# Substitutions in a nanobody against a DUF427 domain-containing protein

The binder covers a surface of the DUF427 domain-containing protein made of strands and adjoining loops, where aromatic side chains lie among prolines and charged residues. All structures and binding effects here are computed, not measured, and may be mistaken.

Target sequence: MSTGHRITIEQGTEHVRVVRDGQTIAESHSPLLLRETGCPVRYYLPPEDVRTELLTPSDTSTHCPFKGDASYWSLAGAPDLVWAYPTPKAEVAQVKDHFCFYDTEVVAA

Starting nanobody: QVQLVESGGGLVQAEGSLRLSCLVSGDVPILVRAGWYRQAPGKQREFVARITSDDSTSYADSVRGRFTISKDNSKKTLYLQMGSLQPEDTAVYYCRLEIPDDYWGQGTQVTVSS

Numbering is sequential along each chain, not by an antibody scheme. CDR1, CDR2 and CDR3 are the binder's variable loops.

## Trial 1: V to D at position 32

Binder V32 lies in CDR1 and has no assignable contacts, because the starting design is not reliably placed on the target. The binder is changed by V to D, and what follows for predicted binding is impairment. Placement remains uncertain, so contacts cannot explain the result. The starting design is retained.

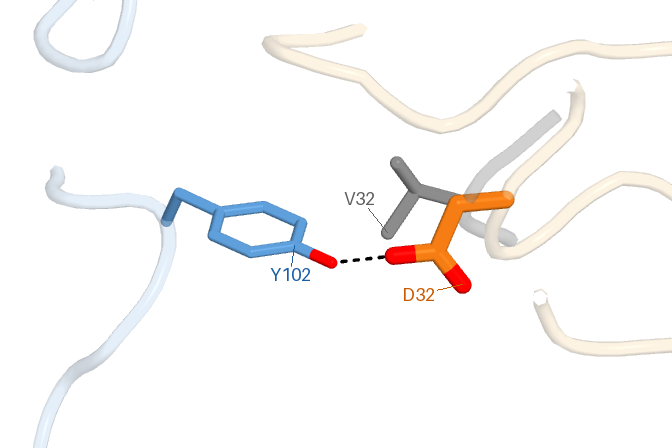
V to D at position 32 near target Y102, with the old binder laid onto the new pose (old side chain gray, new orange, target residues blue). Only one of the repeated predictions is pictured each time, with dashes for its possible hydrogen bonds; the description keeps to bonds found in a majority of the models.

## Trial 2: I to G at position 99

Binder I99, in CDR3, likewise has no assignable partner. The predicted effect of I to G on binding is positive. The binder now takes a defined position, with the G99 backbone hydrogen-bonded to target R42. Removing the side chain probably lets the loop approach closely or bend more freely. This becomes the best design so far.

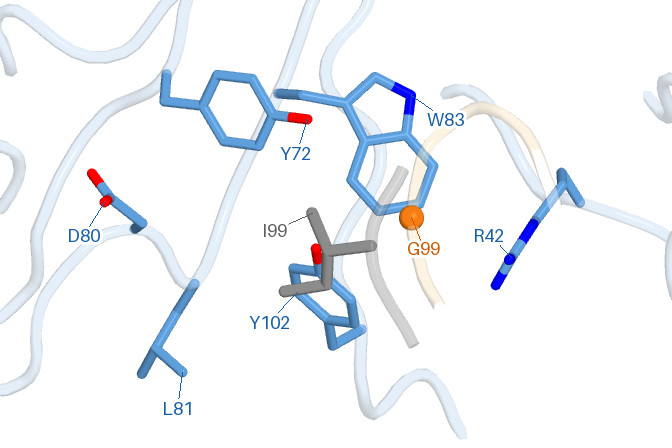
I to G at position 99, with target R42, Y72, W83 and Y102.

## Trial 3: D to N at position 102

Binder D102, in CDR3, rests against target C39 and P40. Given D to N, modelled binding drops. N102 keeps the C39 contact and hydrogen-bonds to the target G38 backbone, while binder V32 and S53 gain contacts. However, binder P100 loses its backbone hydrogen bond to target K67, which, with the lost charge, may outweigh those gains. D102 stays.

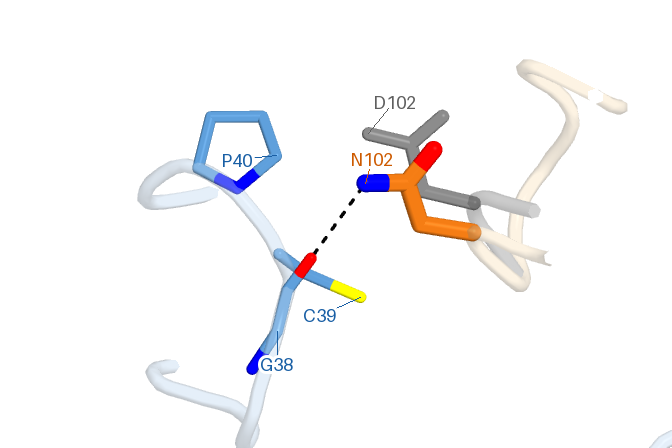
D to N at position 102, with target G38, C39 and P40.

## Trial 4: V to G at position 32

Binder V32 now lies against target Y102. It is through V to G that the binder is modified, and its predicted affinity falls. No reliable binding mode remains, suggesting that valine's nonpolar side chain helps seat CDR1. V32 is kept.

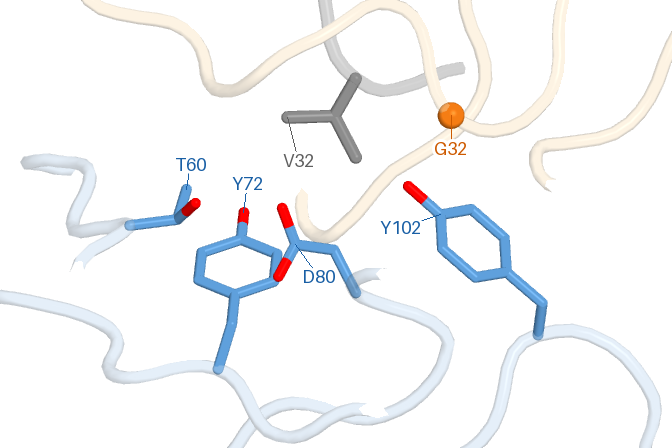
V to G at position 32, with target T60, Y72, D80 and Y102.

## Trial 5: D to Y at position 27, R to K at 33, G to W at 99

In CDR1, binder D27 grazes target H63, and R33 contacts target Y102 while forming a salt bridge with target D103. Binder G99 bonds to target R42. Incorporating the three substitutions is expected to reduce affinity greatly, and none is kept. The variant cannot be placed reliably. Tryptophan may crowd CDR3, but its effect is not isolated.

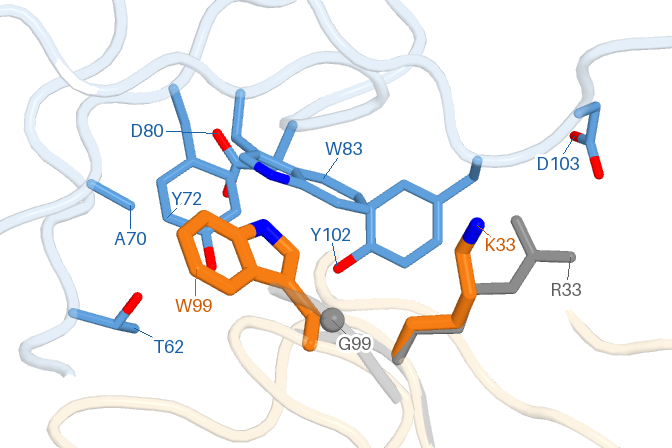
G to W at position 99 and R to K at 33, laid onto the earlier design's pose, with target W83, Y102 and D103.

## Trial 6: P to G at position 100

Binder P100, in CDR3, sits against target Y72 and W83, and its backbone bonds to target K67. Introducing P to G is predicted to lower binding sharply, so P100 stays. The binder's position becomes uncertain. Proline's ring suits aromatic surfaces and restrains the backbone, and glycine probably forfeits both benefits.

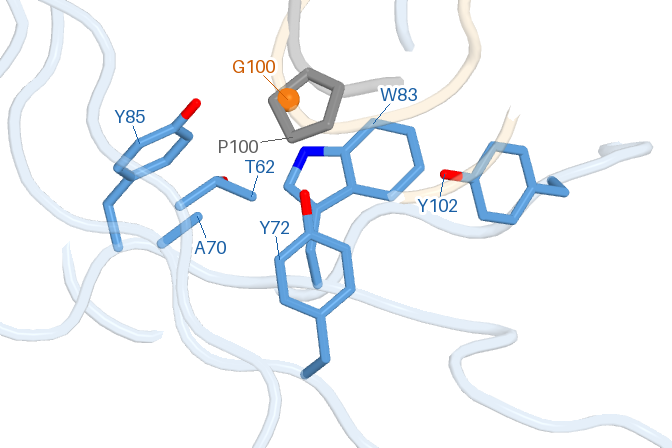
P to G at position 100, with target Y72, W83 and Y85.

## Trial 7: V to Y at position 32, G to Y at 99, P to A at 100

Binder V32 touches target Y102, G99 bonds to target R42, and P100 meets target K67, Y72 and W83. All three are changed, and what follows for computed binding is severe impairment. The variant has no dependable placement and is discarded. Added bulk and the missing proline ring could each contribute.

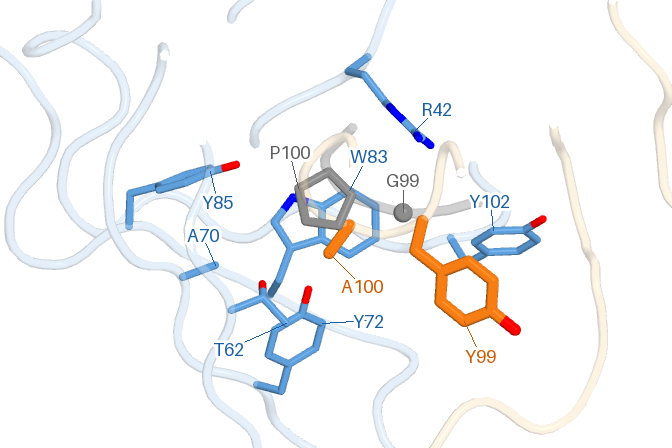
P to A at position 100 and G to Y at 99, with target R42, Y72 and W83.

## Trial 8: P to A at position 100

Here binder P100, the partner of target Y72 and W83, is replaced alone. The modelled effect of P to A on binding is negative, and no clear interface emerges. A methyl group apparently cannot stand in for the ring, so proline is retained.

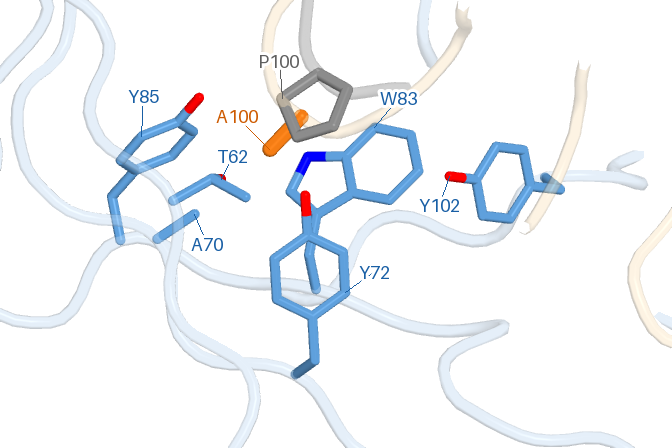
P to A at position 100, with target Y72, W83 and Y85.

## Trial 9: P to D at position 29

Binder P29, in CDR1, only brushes target S61. Given P to D, predicted binding rises. D29 has no persistent target partner, but binder V32 gains contact with target Y72, binder S53 hydrogen-bonds to target D80, and binder E98 meets target Y102. The benefit seems indirect, perhaps because CDR1 settles better without proline's constraint. D29 joins G99 in the best design so far.

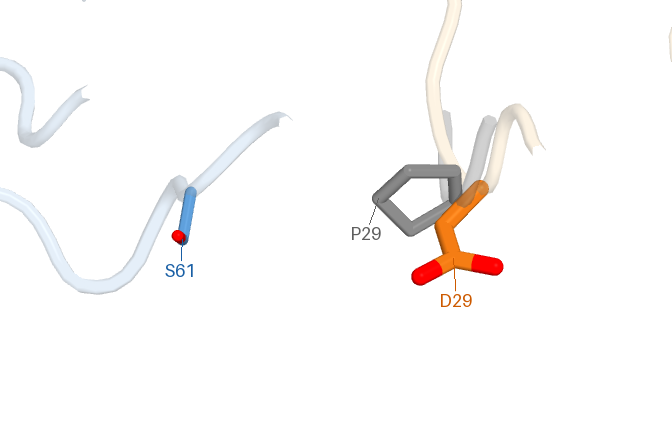
P to D at position 29, with target S61.

## Trial 10: I to S at position 30, P to L at 100, D to N at 102

Binder I30, in CDR1, lightly touches target T60, and P100 now lies against target Y72, W83 and Y85. Binder D102 forms a salt bridge with target R42. The binder is modified at all three sites, and its computed affinity falls steeply. The variant lacks a trustworthy placement and is dropped. Losing the ring and the salt bridge may both matter.

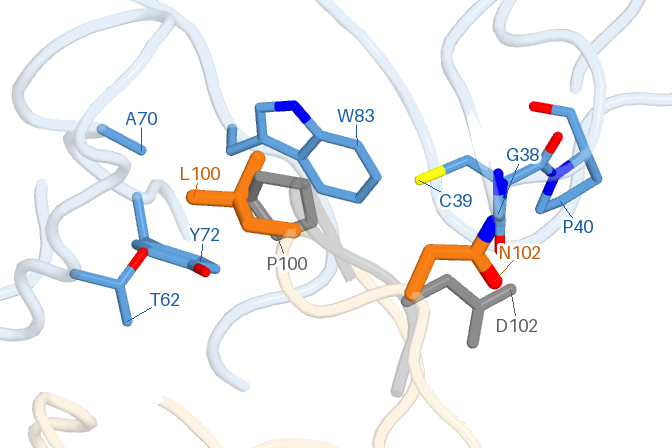
P to L at position 100 and D to N at 102, laid onto the earlier design's pose, with target C39, P40, Y72 and W83.

## Trial 11: I to V at position 30, G to R at 99, D to N at 102

Binder I30 skims target T60, while G99 and D102 both engage target R42. Incorporating these substitutions is predicted to reduce affinity markedly, and they are set aside. No new contacts can be assigned. Adding a bulky positive residue near target R42 while removing a negative one is plausibly unfavorable.

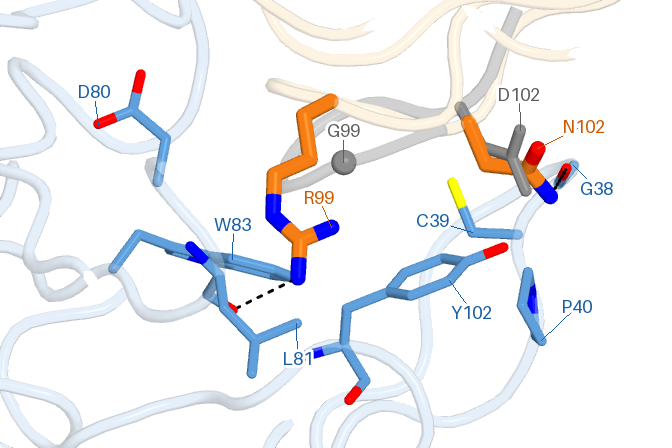
D to N at position 102 and G to R at 99, with target C39, P40, W83 and Y102.

## Trial 12: P to G at position 100

With D29 in place, binder P100 contacts target K67, Y72, W83 and Y85. Introducing P to G is expected to lower binding greatly. The binding mode is again unresolved, suggesting that the CDR1 change has not eased the need for proline. P100 remains.

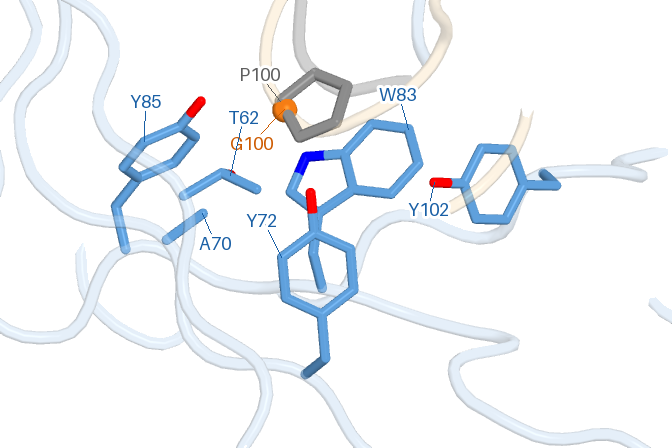
P to G at position 100, with target Y72, W83, Y85 and Y102.

## Trial 13: G to F at position 99, D to T at 101, D to L at 102

In CDR3, binder D101 touches target C64 and pairs with target K67, though near the like-charged target E36. Binder G99 and D102 engage target R42. The three are changed together, and heavy impairment of predicted binding follows. The variant has no credible placement and is not kept. Crowding and lost salt bridges are possible causes that cannot be separated here.

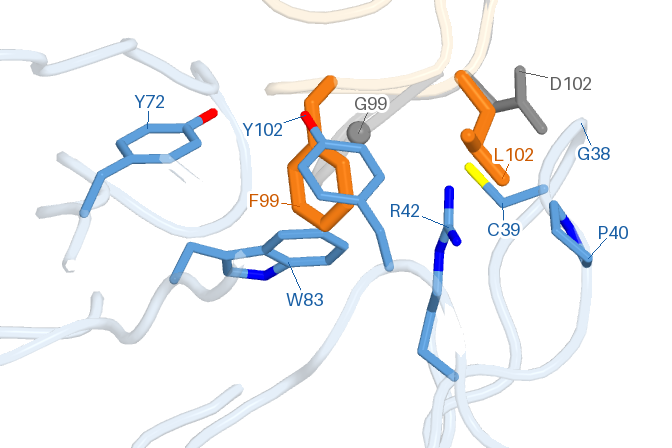
G to F at position 99 and D to L at 102, laid onto the earlier design's pose, with target P40, R42 and W83.

## Trial 14: D to N at position 102

Binder D102 rests on target C39 and P40 and pairs with target R42. The computed effect of D to N on binding is strongly negative, and the interface becomes undefined. Asparagine is similar in size but neutral, so this arrangement probably depends on the charge. D102 is retained.

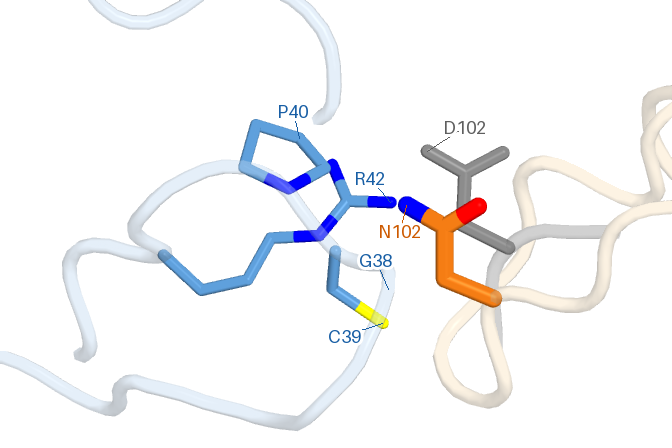
D to N at position 102, with target C39, P40 and R42.

## Trial 15: T to Y at position 52

Binder T52, in CDR2, has no consistent target contact. Given T to Y, modelled binding stays about level. Y52 just reaches target P79, while binder V32 loses contact with target Y102, and the two changes may cancel. The best design so far keeps T52.

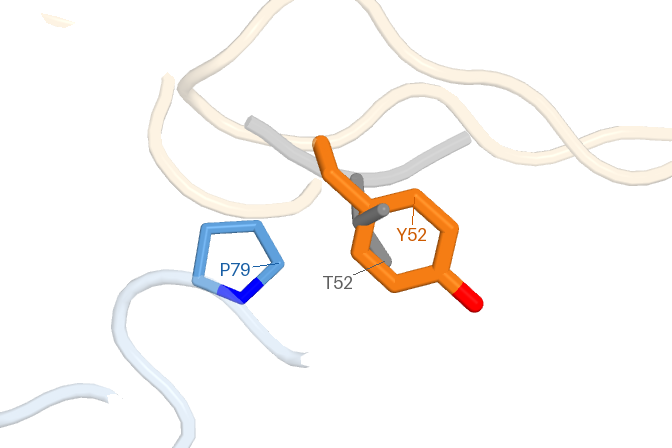
T to Y at position 52, with target P79.

## Trial 16: I to G at position 30, A to S at 34, G to L at 99

Binder I30 grazes target T60, A34 in CDR1 has no regular partner, and G99 bonds to target R42. Through these substitutions, predicted affinity falls substantially, and none is adopted. L99 keeps the backbone bond, while G30 and S34 make no lasting contact. Binder V32 and E98 lose target Y102, and P100 loses its bond to target K67. Leucine may displace CDR3, although the CDR1 changes could also contribute.

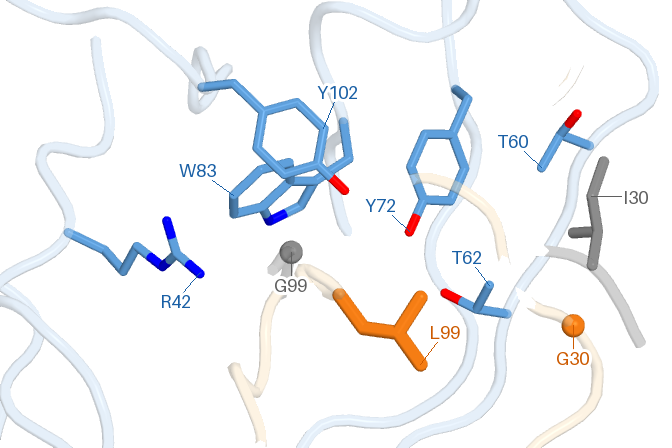
G to L at position 99 and I to G at 30, with target R42, T60 and Y102.

## Trial 17: R to L at position 33, T to Y at 52, D to N at 102

Binder R33 engages target Y102 and D103, T52 has no stable partner, and binder D102 meets target C39, P40 and R42. Incorporating the three substitutions is predicted to boost affinity, giving a new best design so far.

The binder shifts on the target. L33 lies against target L81 and Y102, Y52 covers target A78, P79 and L81, and N102 rests on target P40 and R42. Binder D27 reaches target P65, and D29 hydrogen-bonds to the target H63 backbone. Target Y102 gains binder R50 as a partner but loses binder V32 and E98. Broader nonpolar contact may compensate for the lost salt bridges, though no single substitution can be credited.

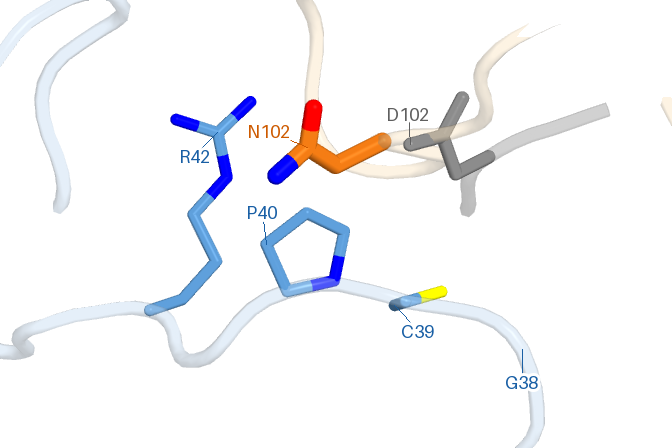
D to N at position 102, with target G38, C39, P40 and R42.

## Trial 18: D to S at position 29, L to R at 33, N to D at 102

Binder D29 bonds to target H63, L33 contacts target L81 and Y102, and N102 touches target P40 and R42. Introducing these substitutions is expected to lower binding, so they are not kept. The binder shifts again, restoring salt bridges to target D103 and R42 and backbone bonds to target Y102 and K67. However, S29 only skims target S61, and binder D27, R50 and Y52 lose target P65, Y102 and A78, respectively. Binder D101 also nears the like-charged target E36. The recovered polar contacts apparently do not offset these costs.

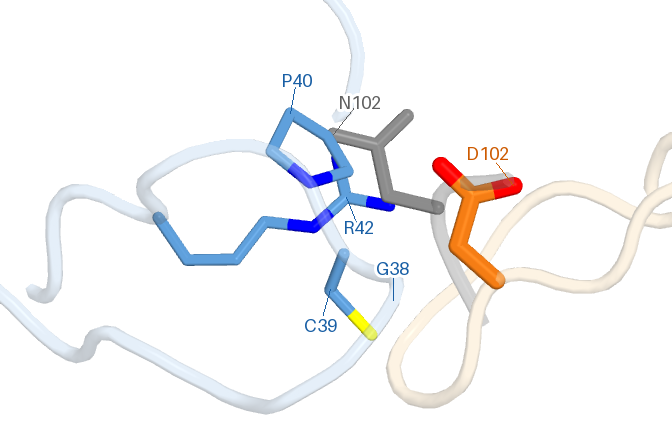
N to D at position 102, with target G38, C39, P40 and R42.

## The substitutions carried forward

The best design overall comes from trial 17. It carries P to D at position 29, R to L at 33, T to Y at 52, I to G at 99 and D to N at 102. Its predicted binding is far better than that of the starting design, and its interface is modelled with moderate confidence.

Final sequence: QVQLVESGGGLVQAEGSLRLSCLVSGDVDILVLAGWYRQAPGKQREFVARIYSDDSTSYADSVRGRFTISKDNSKKTLYLQMGSLQPEDTAVYYCRLEGPDNYWGQGTQVTVSS

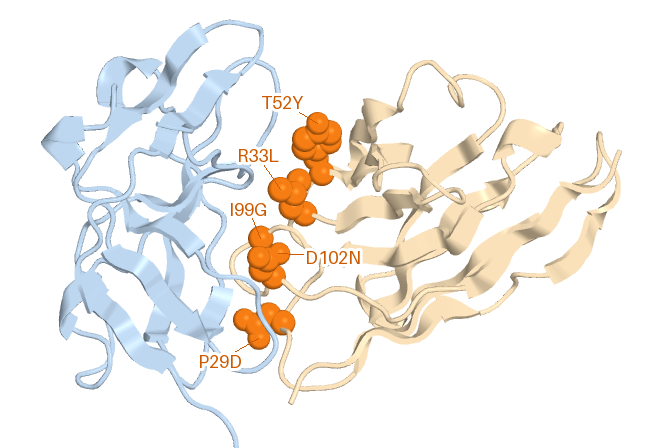
The whole final complex, with the target pale blue, the binder pale orange and side chains that differ from the start as orange spheres.

## What this target wants from a binder

The predictions favor a CDR3 with glycine at position 99, its backbone bonded to target R42, and proline at 100, against target Y72 and W83. In CDR1, they favor a compact nonpolar valine at 32 and aspartate over proline at 29.

Leucine at 33, tyrosine at 52 and asparagine at 102 are favored as a set, with the first two covering the nonpolar patch around target P79 and L81. Position 102 depends on context: alongside binder R33 and T52, a negative charge is preferred.

The predictions argue against replacing P100, placing glycine or aspartate at 32, or neutralizing 102 alone. Bulky residues at 99 also appear unfavorable, although only the comparison of isoleucine with glycine isolates that position.